The target is a Myb/SANT-like domain-containing protein from Lamiales.

Target sequence: MMRSSTARNKTKSTRRSWSYEEELVLVSALKELVVRGWKSDKGFMIGYQNFLEQLMIQAIPGTDIRAEPDINSKVHVWKKHHSSLATMLTRSGFGWNDTSNTIIVDDDQVWDNYVKTDINARTMRYKSWPLYNDWCEVFGKD

Starting minibinder sequence: SEEEEEEREQQELHSYHNKILRLIRSVGGPEEERASIREIVEELQSSPNPKIQRLLKAALRLMEVLFNLRQAEQ

In silico complex, binder last:
Amino acid sequence: MMRSSTARNKTKSTRRSWSYEEELVLVSALKELVVRGWKSDKGFMIGYQNFLEQLMIQAIPGTDIRAEPDINSKVHVWKKHHSSLATMLTRSGFGWNDTSNTIIVDDDQVWDNYVKTDINARTMRYKSWPLYNDWCEVFGKD
Amino acid sequence: SEEEEEEREQQELHSYHNKILRLIRSVGGPEEERASIREIVEELQSSPNPKIQRLLKAALRLMEVLFNLRQAEQ
């Protein structure tokens, strides 16, 4: 059952929901930008969101996804999630389950201590993150 | 129940995630990968799950777009 939305937060109430095929197309297009050298240590080339929008339109005819605000917002959220997961996985007491794409936390104290330092993470403990490895290719620096 | 069906469909989508990524990565790839790619497409085409069918269609269109972009760059 989906919770009814409330008008507590304008950005949340107007945020577009992305389907899995839309997310897959976006993450794959971002990987293409990395391969093509559109990414430096300072970020993606100016105009990259417009390129992604054109790819989305071609891959999903009739899509209403636009560079602003949809792609820009989605990439921002993905960067935040990737940053939190990557940081957790560098710390003692965290692991990764490759089958379920979930974080493994040794105990509640480890979790509670981490969330004090990263408020974005407080809702991430029990969720699946099937795109995490893809995000590492796009946002992570080995 | 509807919730159980949604969870089952979500799990199925995740199980095919890596196969779909292999399809997209195969654009311009070596000949020996083509037989394996054909098997993946056939498997996904046979799925009765409408979410898998939409995902496959989007992946195939994206592969065509990437192929055309790379041909134009020659």

All structures and outcomes here are predictions from a structural model, plausible but untested by experiment.

Step 1 makes the edit R22->E in the binder's first helix, where the arginine has no steady contact with the target. The modelled interaction is essentially unchanged. The glutamate finds no partner either, which probably explains why reversing the charge matters so little. The starting design remains the incumbent.

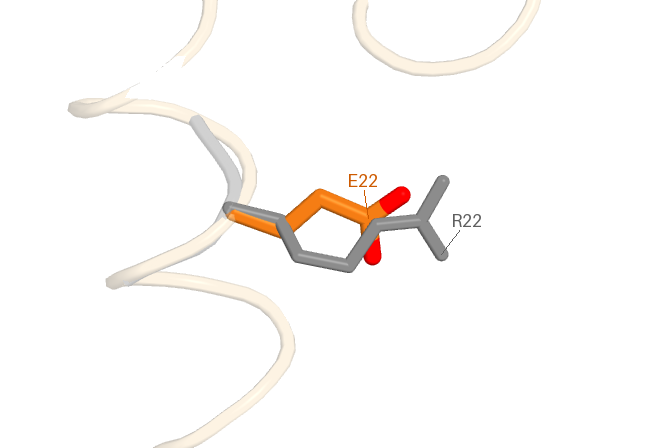
The binder edit R22->E, with the old side chain gray, the new one orange and no target residue (blue in these close-ups) near enough to draw. Here and below, any dashes link polar atoms that lie close in one sampled model; the text goes by what most predictions agree on, which may be fewer bonds.

Step 2 combines L21->M in helix 1 with L55->I, R61->K and E73->A in helix 3. L21 rests on target L24, L55 on target Y20, E21 and L24, and R61 on target A59 and P61, while E73 forms a salt bridge with target R36. By the score it is a draw, and the incumbent stays. M21 only grazes the target, I55 keeps Y20, K61 lies against Q58 and A59, and A73 gives up the salt bridge. These contacts seem dispensable, unless new packing elsewhere, such as binder H17 on target P130, makes up for them.

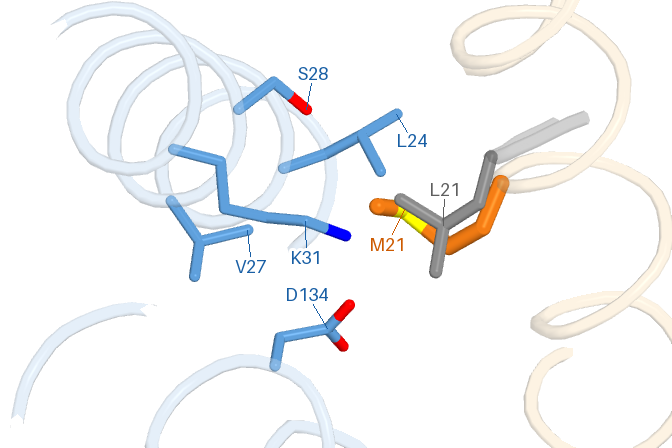
L21->M with target L24, V27, S28, K31 and D134.

Step 3 tries E3->M, A58->G, R70->L and E73->R. E3 has no lasting contact, A58 brushes target E21, V25, A59 and I60, and R70 and E73 pair with target E32 and R36, respectively. The set is predicted to diminish binding sharply and is dropped. No reliable pose emerges. Removing both salt bridges, placing an arginine near target R36 and loosening helix 3 with glycine could each contribute.

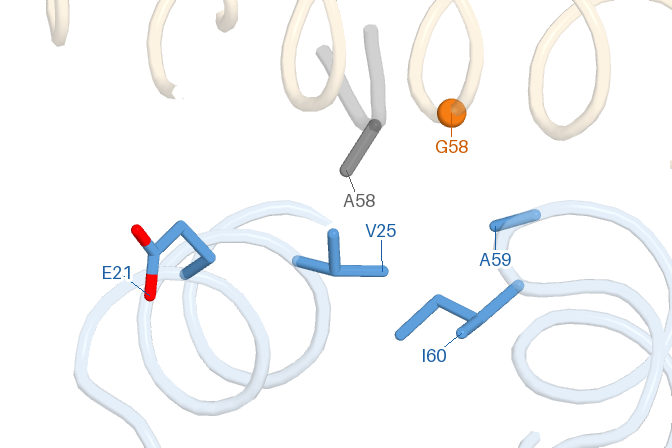
A58->G with target E21, V25, A59 and I60.

Step 4 makes L55->V, R61->L, L62->G and R70->K, all in helix 3. L55 covers target Y20, E21 and L24, R61 meets target A59 and P61, L62 sits on target V25, and R70 pairs with target E32. The variant is far inferior by the score and is set aside. The model cannot place it with confidence. Losing the hydrophobic side chain at 62 is a plausible cause, though it is not tested alone.

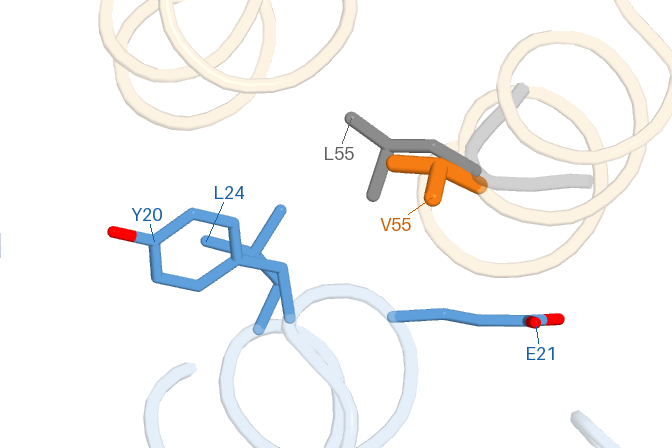
L55->V with target Y20, E21 and L24.

Step 5 brings L21->F, R25->H, L66->K and L69->F. L21 touches target L24, R25 sits near the like charge of target K31, and L66 and L69 lie against target E32 and F51, respectively. These edits are expected to reduce affinity greatly, so none is kept. Yet both phenylalanines reach more of the target, H25 eases the charge clash, and K66 forms a salt bridge with target E32. The contacts do not explain the loss.

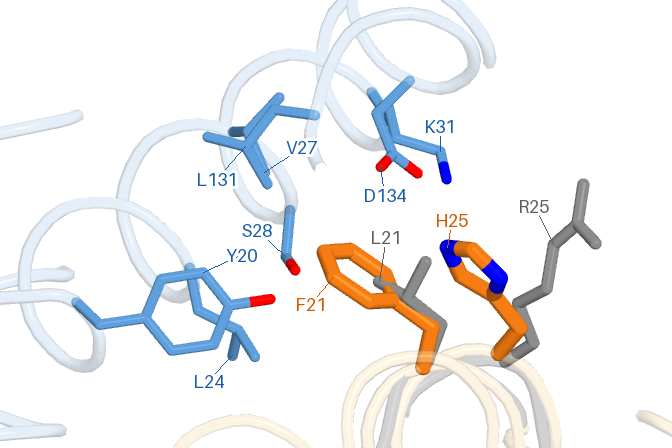
L21->F and R25->H with target Y20, L24, V27, S28, K31, L131 and D134.

Step 6 is the single edit A58->R, at a helix 3 alanine lightly touching target E21, V25, A59 and I60. The modelled interaction gets much weaker, and the alanine stays. No dependable pose is found. Arginine could in principle pair with target E21, but the space is probably too tight for so long a side chain.

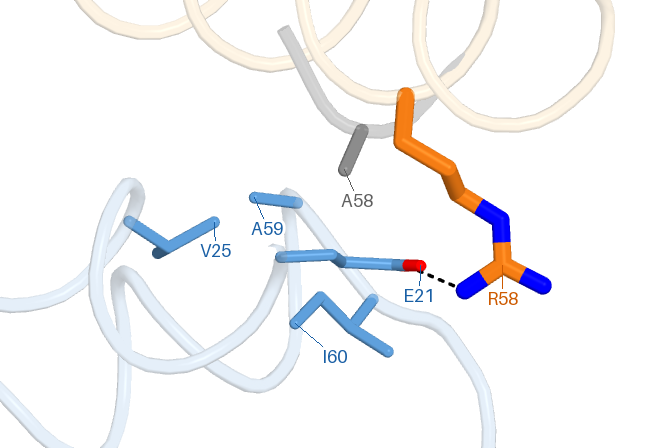
A58->R with target E21, V25, A59 and I60.

Step 7 changes only H14->Y, at a helix 1 position without a steady contact. This is predicted to boost binding, and the variant becomes the incumbent. Y14 settles against target Y20 and the loop residues S128 and P130. Its larger ring likely reaches a surface that histidine leaves uncovered, and aromatic rings pack well on tyrosine and proline. Elsewhere, binder I24 gains contact with target L24 as binder L21 loses it.

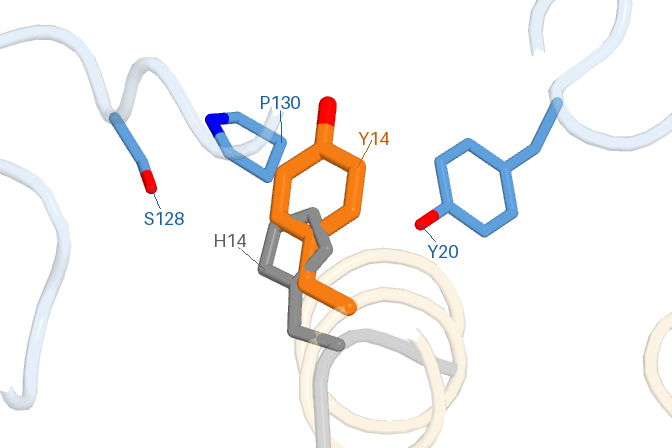
H14->Y with target Y20, S128 and P130.

Step 8 applies L13->F, R54->F, L66->Q and R70->N. L13 leans on target Y20 and L66 on target E32, while R54 and R70 form salt bridges with target E21 and E32, respectively. The combination is expected to hurt badly and is discarded. F13 and F54 both pack on target E21, Q66 stays on E32, and N70 hydrogen-bonds to R36. However, the pose shifts, binder Y14 leaves target Y20 and P130, and binder H17 loses its hydrogen bond to target D134. New salt bridges from binder R25 and K51 apparently cannot compensate.

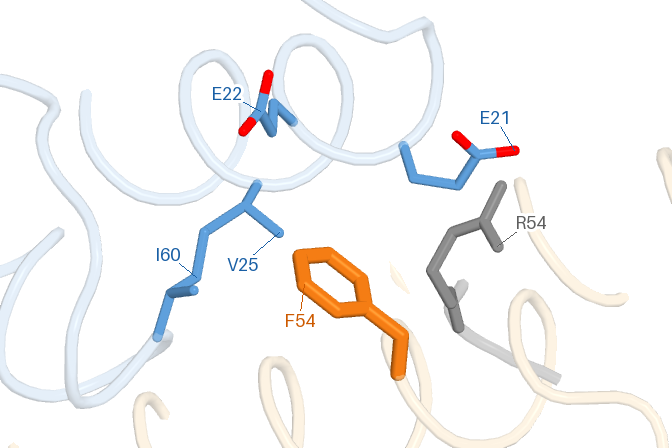
R54->F with target E21, E22, V25 and I60.

Step 9 introduces I24->K, L66->F, L69->F and R70->L. I24 lies on target L24 and S28, L69 on target R36 and F51, and L66 and R70 both meet target E32. By the score the result is far inferior, leaving the incumbent in place. The binder has no convincing pose. A charge against target L24 or crowding by the new rings may be responsible.

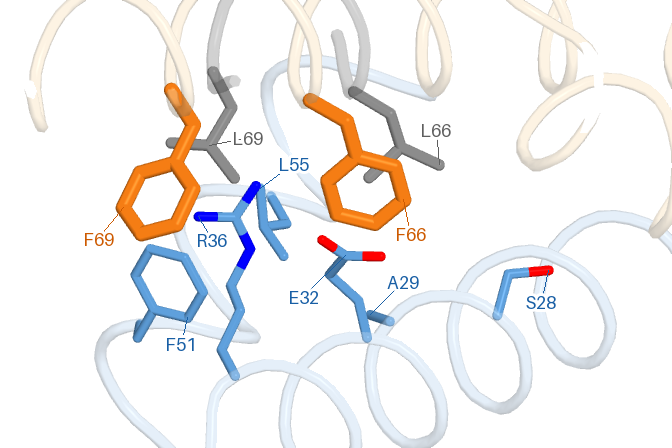
L66->F and L69->F with target S28, A29, E32, R36, F51 and L55.

Step 10 tests Q11->M, L13->K, Y14->S and L66->M. Q11 skims target S128, L13 touches target Y20, Y14 spans target Y20, S128 and P130, and L66 rests on target E32. Predicted binding is greatly diminished, and the edits are dropped. M11 has no steady partner, K13 stays on target Y20, and M66 touches S28 and E32. S14 merely brushes target T99, so the lost ring packing is a likely contributor, consistent with step 7.

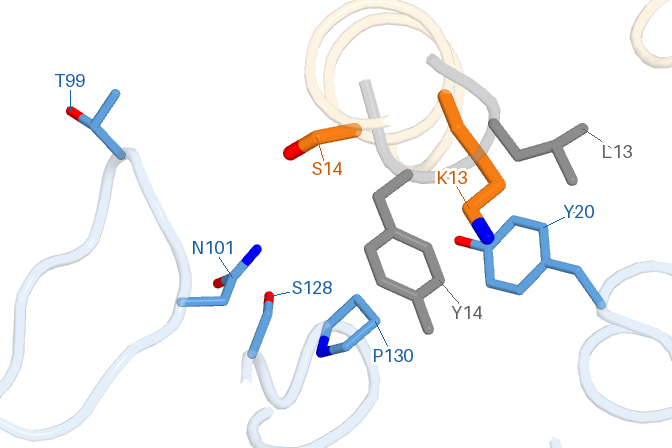
Y14->S and L13->K with target Y20, T99, N101, S128 and P130.

Step 11 makes L21->F, R61->E, L66->K and L69->G. L21 now only grazes target L24, S28, K31 and D134. R61 contacts target A59 and P61, L66 target E32, and L69 target R36 and F51. The modelled interaction gets far weaker, and the incumbent holds. With no trustworthy pose, the cause is uncertain, but replacing both leucines strips hydrophobic surface from helix 3.

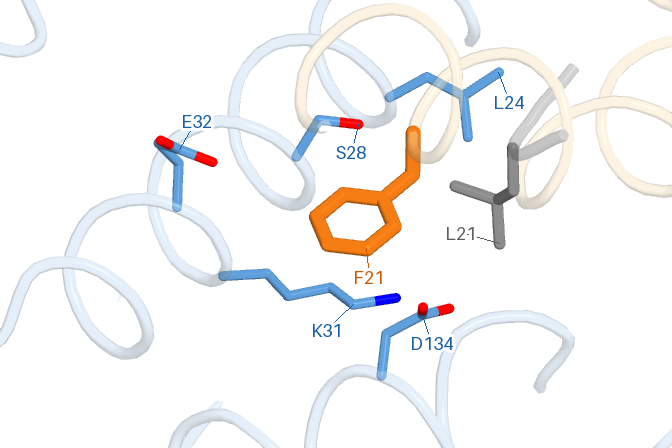
L21->F with target L24, S28, K31, E32 and D134.

Step 12 joins I20->F, L21->V, V41->I and R70->Y. I20 packs against target L24, L21 has only glancing contacts, V41 in helix 2 has no steady one, and R70 pairs with target E32. Together they are expected to enhance affinity, and all enter the new incumbent. F20 stays on target L24, V21 skims K31 and D134, and I41 still has no partner. Y70 trades the salt bridge for a hydrogen bond to target E32, and binder R61 gains a hydrogen bond to the backbone of target A59. The rings may fill the interface better, but no edit can be credited individually.

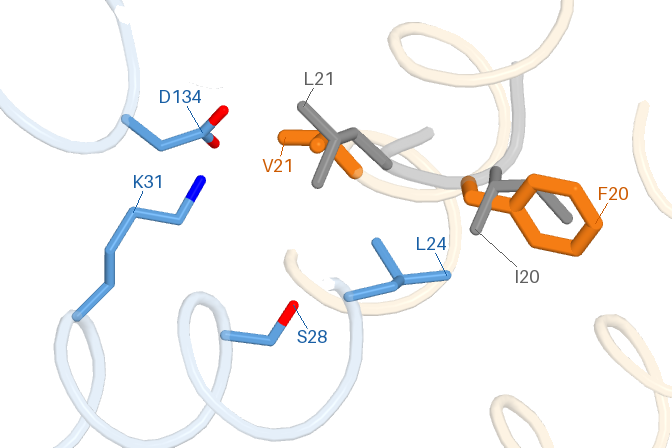
L21->V and I20->F with target L24, S28, K31 and D134.

Step 13 tries E31->P in helix 2, where the glutamate makes no stable contact with the target. The score rates the two designs about equal, so the edit is not kept. The proline is also clear of the target, and the model seems to tolerate its rigid backbone here.

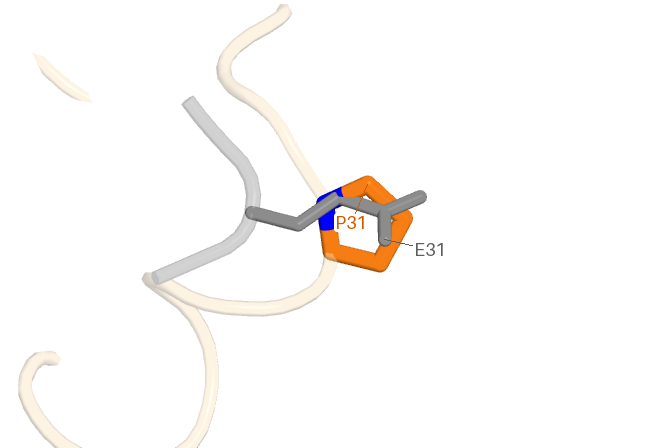
E31->P, with no target residue near enough to draw.

Step 14 is L66->N alone, replacing the leucine that lies against target E32. It is expected to reduce affinity severely, and L66 is retained. N66 still touches target E32, so the contacts alone do not explain the drop. Leucine may fit the nonpolar stem of the glutamate better, and it favors a helix more than asparagine does. Variants with K, Q, F or M here also score poorly, though each carries other edits.

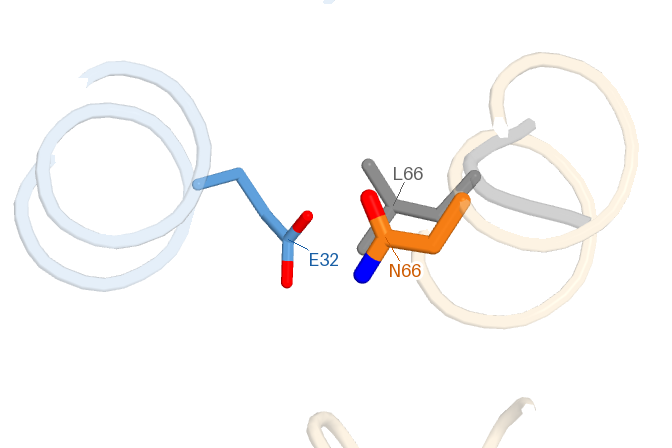
L66->N with target E32.

Step 15 combines Q10->N, H17->N, R61->E and Y70->K. Q10 brushes target Y20, and H17 hydrogen-bonds to target Y20 and D134 while packing on Y20 and L131. R61 engages target A59 and P61, and Y70 hydrogen-bonds to target E32. The model predicts much diminished binding, so the incumbent stands. N17 keeps target Y20 but loses D134 and L131, and N10 has no steady contact. E61 retains only packing on target A59, and K70 hardly reaches E32 or R36. The lost hydrogen bonds probably share the blame.

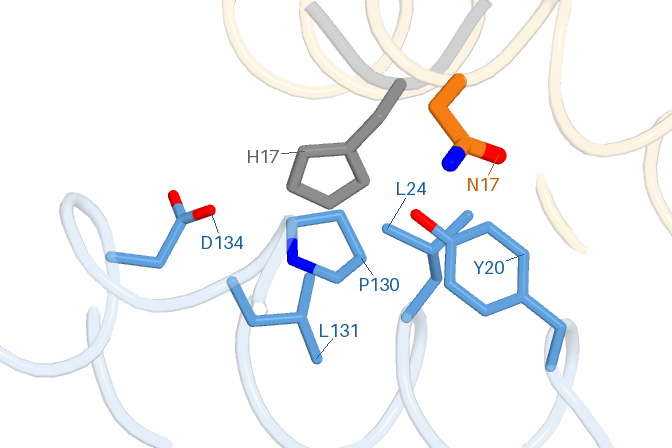
H17->N with target Y20, L24, P130, L131 and D134.

Step 16 makes N18->G, R25->E, L55->A and R61->G. N18 has no steady contact, and R25 pairs with target E137 but sits close to the positive target K31. L55 touches target Y20 and E21, while R61 packs on target A59 and P61 and hydrogen-bonds to the A59 backbone. The modelled interaction gets stronger, making this the incumbent. E25 forms a salt bridge with target K31, at the price of a like charge near E137. G18 has no partner, A55 keeps target Y20, and G61 scarcely touches A59. Binder F20 gains target Y20 and binder A58 gains target I60, while binder L69 leaves target F51. The charge swap or closer seating allowed by smaller side chains may help, but their effects are not separated.

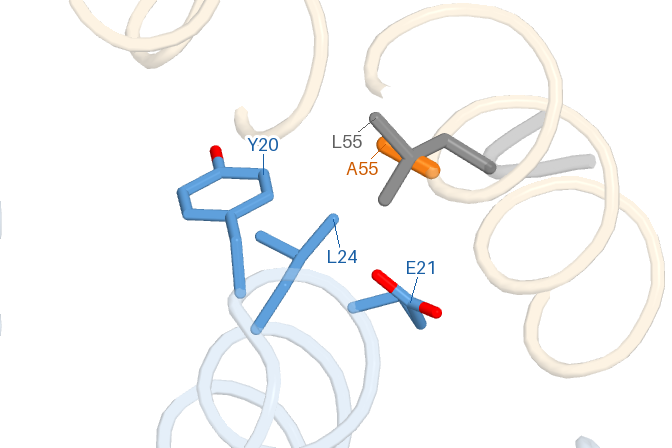
L55->A with target Y20, E21 and L24.

This design, carrying the edits of steps 7, 12 and 16, is the best overall. It is far superior to the start by the score, and its interface is predicted with confidence.

Final sequence: SEEEEEEREQQELYSYHGKFVRLIESVGGPEEERASIREIIEELQSSPNPKIQRALKAALGLMEVLFNLYQAEQ

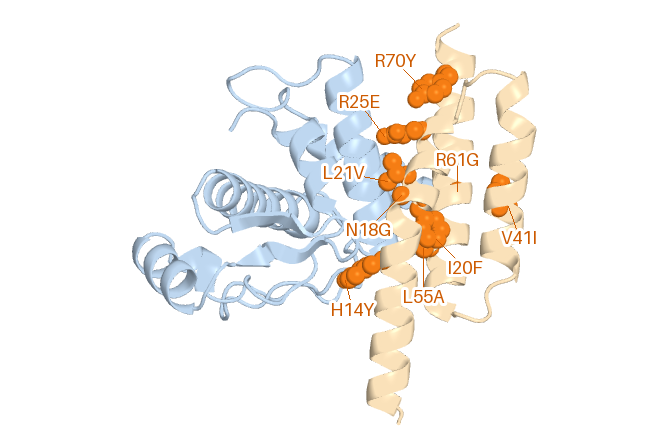
The final complex, with the target pale blue, the binder pale orange and side chains that differ from the start as orange spheres.

The predictions favor a binder whose first helix surrounds target Y20 and L24 with hydrophobic and aromatic side chains at 13, 14, 20 and 24. The clearest gain is tyrosine at 14, which also reaches target S128 and P130. Binder H17 adds hydrogen bonds to target Y20 and D134, and E25 complements target K31.

On helix 3, the best-supported preferences are a small alanine at 58 and leucine at 66 against target E32. The best design also has L62 on target V25, L55 and A59, V65 on target Q58, and Y70 hydrogen-bonded to target E32. Its R54 and E73 pair with target E21 and R36, though the latter bridge may be optional. Binder positions 21, 55 and 61 accept smaller residues, at least in the combinations kept.

The predictions argue against arginine at 58 and asparagine at 66 and, less directly, against other replacements of L66 or shrinking Y14, H17 or L62. They show no benefit from the edits at 22 and 31, away from the interface, and an added salt bridge does not guarantee a better modelled interaction.